Mutations in a minibinder against Treponema phosphoglycolate phosphatase

The target was phosphoglycolate phosphatase from Treponema.

Target sequence: MCTRSRYTDKEKNRDILLLGALFITMRPMTRACIFDLDGTLTNTLETIAYFVNMQAAHYHLPPIPSEKFALFLGDGSRALIQRVLAHYGAAAQTISEDEFLQRYCLAYEADFLQRCTVYPGVPEMLVELKRRRIELAILSNKPHSIAQKVASAFFGDNVFSVVLGQREGVPVKPDPAGLFEILRTLNVETAEALFVGDTAVDIRTASAAQVRSVGVLWGFRDATELSQAQAHVLIRTPAELLQHLSF

Starting binder sequence: DRDRRAVRRFLAREARRFLRVWDRLDEGEQRRVARVGRLTAGASPAARLQALSFNLAIVLVDRAHRQ

Predicted starting complex, target first:
Amino acid sequence: MCTRSRYTDKEKNRDILLLGALFITMRPMTRACIFDLDGTLTNTLETIAYFVNMQAAHYHLPPIPSEKFALFLGDGSRALIQRVLAHYGAAAQTISEDEFLQRYCLAYEADFLQRCTVYPGVPEMLVELKRRRIELAILSNKPHSIAQKVASAFFGDNVFSVVLGQREGVPVKPDPAGLFEILRTLNVETAEALFVGDTAVDIRTASAAQVRSVGVLWGFRDATELSQAQAHVLIRTPAELLQHLSF
Amino acid sequence: DRDRRAVRRFLAREARRFLRVWDRLDEGEQRRVARVGRLTAGASPAARLQALSFNLAIVLVDRAHRQ
């Protein structure tokens, strides 16, 4: 039948060179994409405004126009409420930050899909990333239970391997603690991950973890903020992310 | 009129397309997608449809990965 051919020195040298070429072409590929939730995957501007203005009405304060909330978001619910109370100034001097925050979170969790949508192109992007077997995760400064509910409702339970929101005892973004937890859970190196977000907080989180960042221009903040934070790439549509998965 | 009939024909085509995919799912896959319908009951009709369509697509991807 087949006879065993002799493996020559010329063939060994060729194989060594081919293996070397394979190592060069096997540069780190993106194995995981970690996303912000609000302003990146889901449009929650109207949702957040709705629940803040519900609490404002309880305290006899006038509603804040929804568009102003883009500047309040990104640093977690406590920072959001602090900025809201600062917006009201003297009219809010007697209002407990803790009480407002607690009322806000309770109402939000009871009706967490109020006026919430998924950004156009995001579903198609996620389907394609999943098809390519890229690991998907969410890191949000939104309260953890609310982030879990939103992600499960819109995306189901089989798309994102890890969904982390704000949890007691864990620093929020831009601290990289949550991002490192995700990478450990996924068994993914920092060089193999992309962090995708719509605010400077996201870009700073990625930088602190030495993870490449993608700033998205359809969310709450603009190109100037994202560029000043030194995002590695800015994209205008979710589909453009697919062009950056291999450097 | 023509425009109204065109919209109705479009909707009928999309419903038939959706049902053809849905009918090929096993019971567990159908329950997985149906759960999304319950969880999104408080969302707008457009957001519910988007979530259902997305999760149907993910079920198909997962099925392709098993083969």

All structures and outcomes described here came from computational prediction, and none was measured in a laboratory.

1. The first trial introduced N55Q into the starting design, the initial reference. N55, in binder helix 4, had hydrogen bonded to the backbone of target F154 and G156. The variant ranked higher and became the reference. Q55 only grazed target F155 and G156, and binder A47 lost its packing against target F154, so the contacts did not explain the gain.

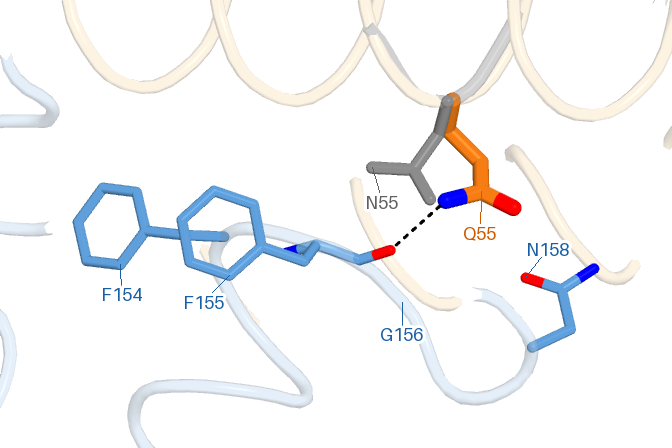
N55Q beside target F154, F155, G156 and N158, with the old side chain in gray, the new one in orange and target residues in blue. In every panel, a dashed line is a polar contact in that particular model; a bond that most other predictions lack is treated as absent in the text.

2. F54Y added a hydroxyl to a helix 4 ring that lay against target P123, L126, V127, F155 and V159. It ranked far lower and was discarded. Y54 lost the V159 contact but hydrogen bonded to the backbone of target F155, while binder T40, A43 and A47 gained packing. These additions probably could not offset the cost of placing a polar group in a hydrophobic pocket.

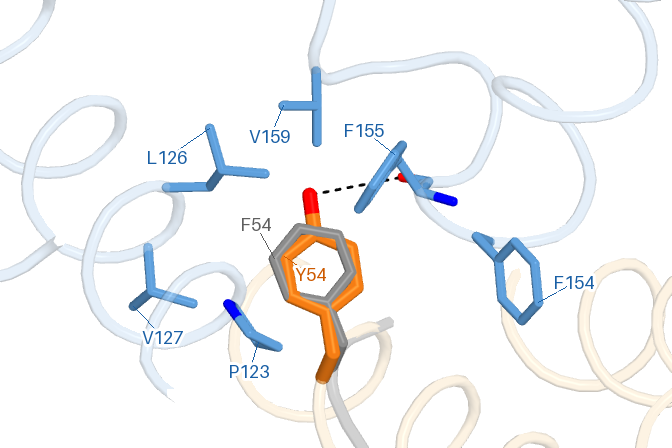
F54Y among target P123, L126, V127, F154, F155 and V159.

3. R35H and F54V were tested together. R35, in binder helix 3, had formed a salt bridge with target D157, and F54 had occupied the hydrophobic pocket. The pair ranked far below the reference, which was retained. H35 scarcely reached target D157, and V54 packed only against target P123. Both the broken salt bridge and the underfilled pocket were plausible causes, and the trial did not separate them.

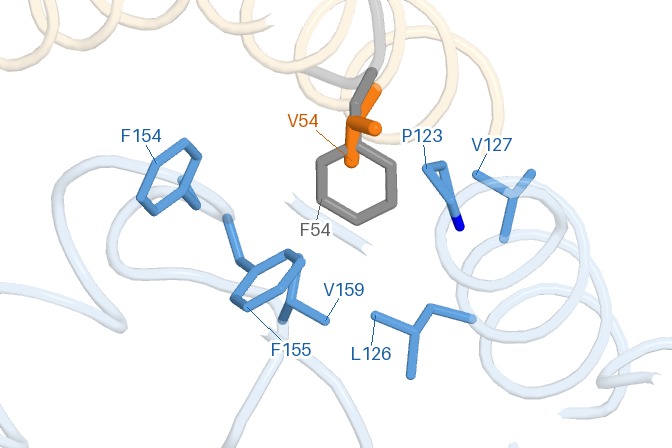
F54V with target P123, L126, V127, F154, F155 and V159.

4. A51E replaced a small helix 4 residue that rested on target F154. A far lower ranking followed, and the alanine stayed. E51 made only marginal contact with F154, and binder L39, T40 and A43 lost their packing against target S152, A153 and L113, respectively. The larger, charged side chain probably fitted poorly against the aromatic ring and displaced the neighboring part of the binder.

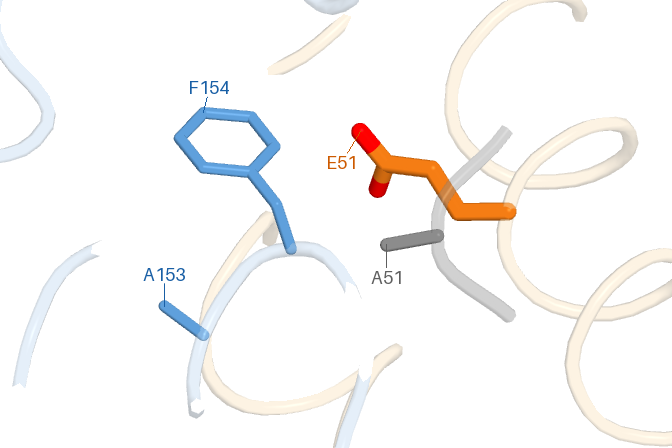
A51E next to target A153 and F154.

5. G42R altered a binder loop glycine that lightly touched target L113. The ranking was essentially unchanged, and the mutation was not adopted. R42 formed a salt bridge with target D111. Such a pair may contribute little at the edge of an interface, where water competes for both charges.

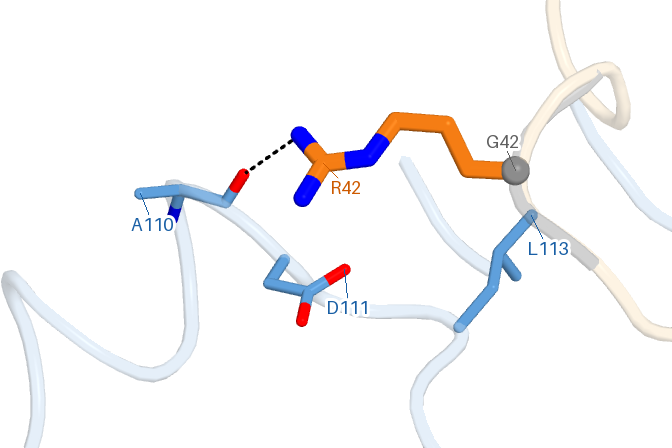
G42R near target A110, D111 and L113.

6. This trial combined T40I in helix 3 with I58P in helix 4. T40 had contacted target A153, and I58 had packed against target V127, K130 and V159. The variant ranked far lower and was set aside. It could not be placed confidently on the target, so no new contacts could be assigned. Proline lacks the amide hydrogen needed within a helix and may have disrupted helix 4, although a contribution from T40I could not be excluded.

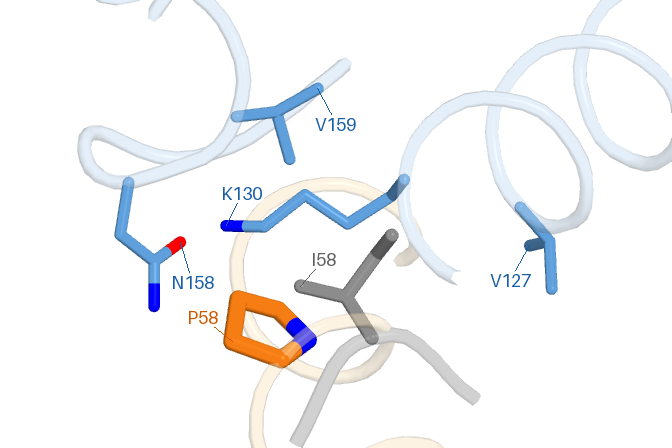
I58P, with the variant laid onto the earlier design's pose, beside target V127, K130, N158 and V159.

7. H65E changed a residue near the end of helix 4 that packed against target R131 and R133 and hydrogen bonded to the R131 backbone. The design ranked lower, leaving the reference in place. E65 packed against R133 and formed a salt bridge with it, but no longer engaged R131. Complementary charge apparently did not make up for the histidine's hydrogen bond and packing there.

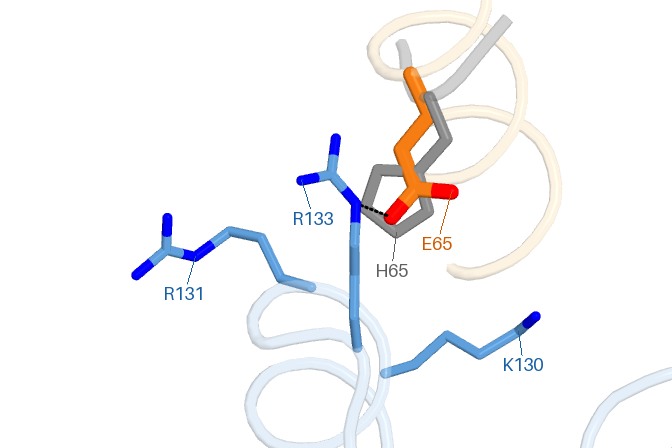
H65E alongside target K130, R131 and R133.

8. V61W enlarged a helix 4 side chain that sat against target K130 and R131. Relative to the reference it ranked far lower, and it was dropped. W61 retained those contacts and binder T40 gained one with target L113, but binder H65 lost its hydrogen bond and packing at target R131 and R133. The bulky indole probably held the end of the helix away from the target.

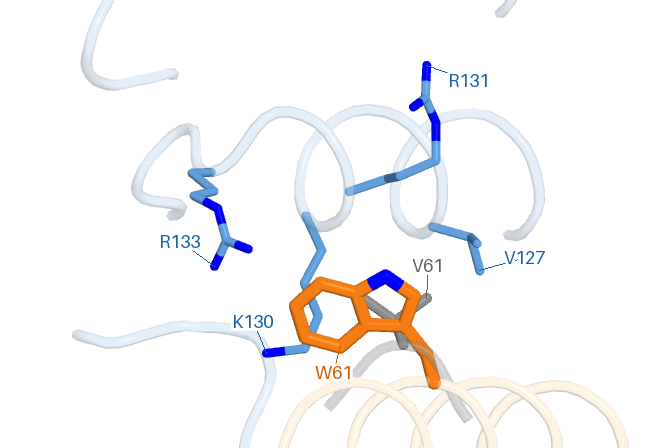
V61W with target V127, K130, R131 and R133.

9. V61Y put a different aromatic residue in place of the same valine, beside target K130 and R131. This too ranked far lower, and valine was kept. Y61 preserved the packing and added a hydrogen bond to the K130 backbone, and binder R35, T40 and A47 also gained contacts. However, binder I58 lost target V127, and H65 again lost target R131. Together, the aromatic variants suggested that bulk at position 61 came at the expense of its neighbors along the helix.

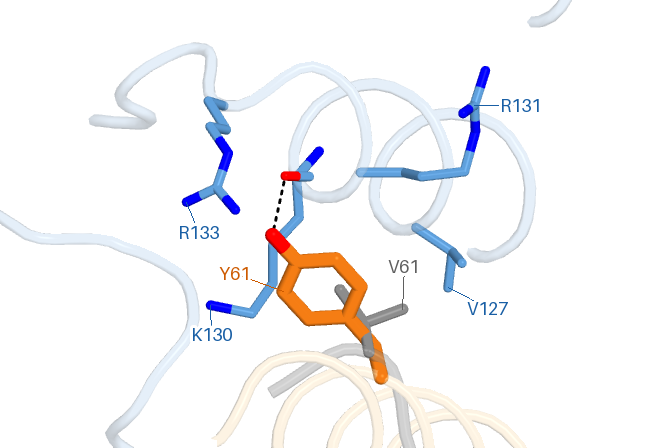
V61Y with target V127, K130, R131 and R133.

10. W22F was made in binder helix 2, where the tryptophan had no consistent contact with the target. Ranking higher, the variant became the reference, now carrying N55Q and W22F. F22 had no consistent target contact either. The smaller ring may have suited the binder's own fold, but the interface offered no explanation.

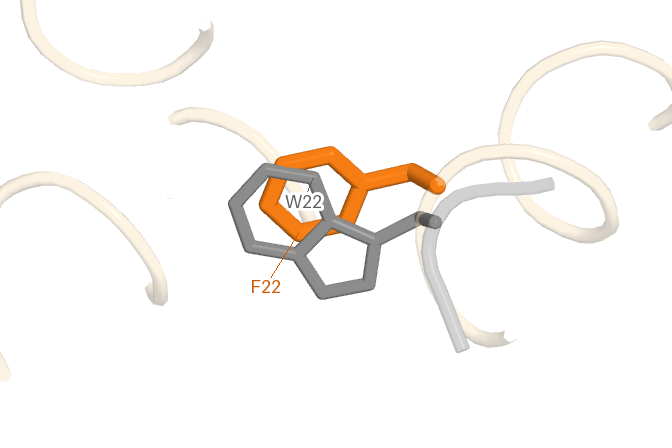
W22F, with no target residue close enough to be drawn.

11. L39M in helix 3 was paired with A43G in the following loop. L39 had packed against target S152 and A153, and A43 against target L113. The combination ranked lower and was not carried forward. M39 kept the leucine's partners, whereas G43 only brushed L113, and binder R32 lost its packing against target N158. Loss of the alanine methyl group or greater flexibility at either position could have been responsible.

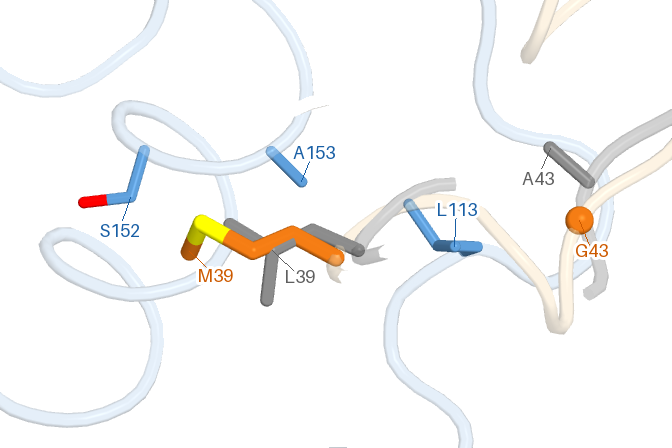
L39M and A43G near target L113, S152 and A153.

12. A15D and F18D placed aspartates in a binder loop and in helix 2, respectively, replacing residues without persistent target contacts. The result ranked higher, and both mutations entered the reference. Neither aspartate engaged the target steadily, leaving the gain unexplained by contacts. Negative charge might have benefited this arginine-rich binder, but neither mutation could be credited individually.

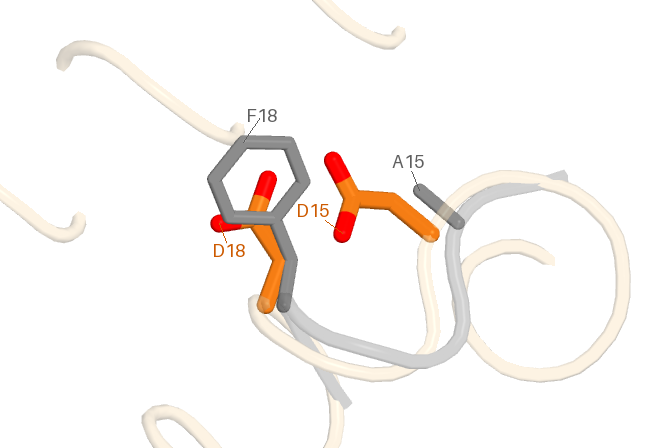
A15D and F18D, with no target residue near enough to be shown.

13. A47V and Q50V were introduced together in helix 4. A47 had been in slight contact with target C116 and F154, while Q50 packed against target V118 and P123. The variant ranked about level with the reference and did not replace it. V47 packed against target T117 and F154, whereas V50 kept only V118. A gain at one position may have balanced a loss at the other, or both may have mattered little.

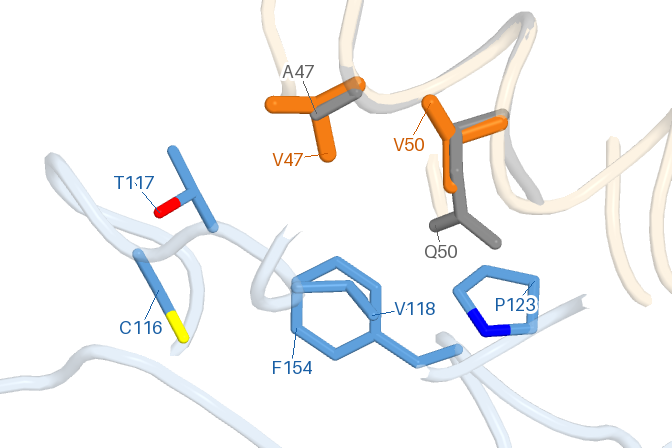
A47V and Q50V among target C116, T117, V118, P123 and F154.

14. Q50N shortened the glutamine that lay against target V118 and P123. No appreciable change in ranking resulted, and glutamine remained. N50 only skimmed those residues, suggesting that close packing from this position contributed little, in keeping with the previous trial.

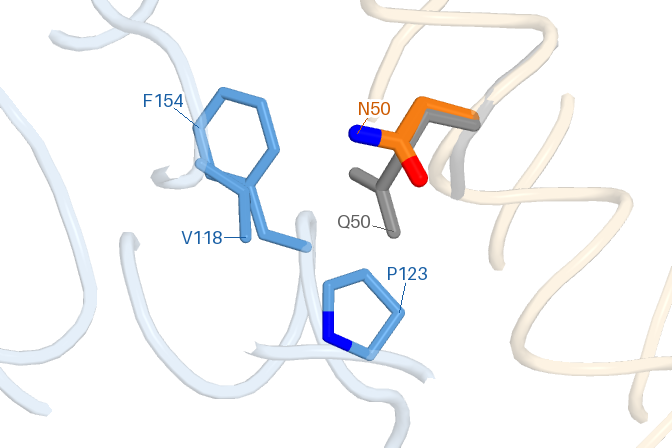
Q50N beside target V118, P123 and F154.

15. A57L lengthened a helix 4 side chain in contact with target V127. It ranked much the same as the reference and was not retained. L57 still packed only against V127, so the added hydrophobic bulk seemed to be accommodated without finding a new partner.

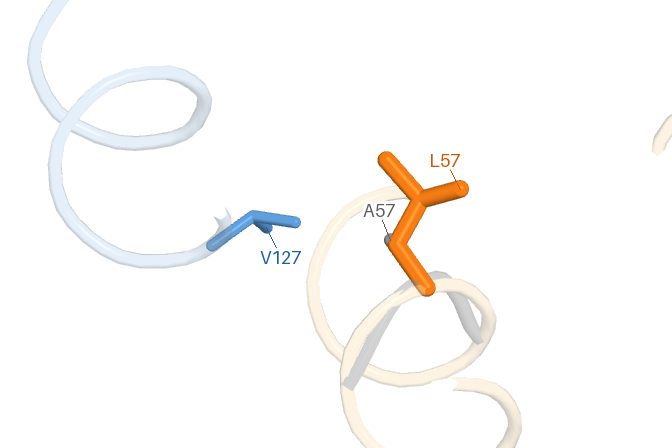
A57L next to target V127.

The best design overall was the reference established in trial 12, carrying A15D, F18D, W22F and N55Q. It ranked far higher than the starting design, and its interface was predicted with confidence. In this complex, binder Q55 hydrogen bonded to the backbone of target F155.

Final binder sequence: DRDRRAVRRFLAREDRRDLRVFDRLDEGEQRRVARVGRLTAGASPAARLQALSFQLAIVLVDRAHRQ

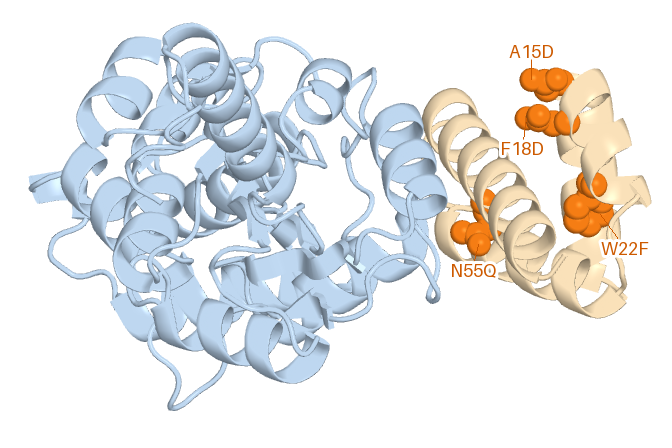
The whole final complex, with the target in pale blue, the binder in pale orange and side chains that differ from the start as orange spheres.

Against this target, the predictions favored an interface carried by binder helix 4. At its center, F54 filled the hydrophobic pocket of target P123, L126, V127, F155 and V159, with the aliphatic I58 alongside. Compact nonpolar residues were preferred at binder 51, facing target F154, and at 61, facing target K130 and R131. Among polar residues, glutamine was favored over asparagine at binder 55, and histidine over glutamate at 65. Binder L39, T40 and A43 supplied further packing, while binder R35 and D62 formed salt bridges with target D157 and K130, respectively, although none of these was tested alone.

The predictions argued against a hydroxyl on the ring at binder 54, glutamate at 51 and large aromatics at 61. Valine at 54, proline at 58 and glycine at 43 were also suspect, but appeared only in paired mutations. Binder positions 42, 47, 50 and 57 tolerated the substitutions tried. An added hydrogen bond or salt bridge did not ensure a higher ranking, and the favored designs preserved the hydrophobic center, with part of their improvement coming from mutations away from the interface.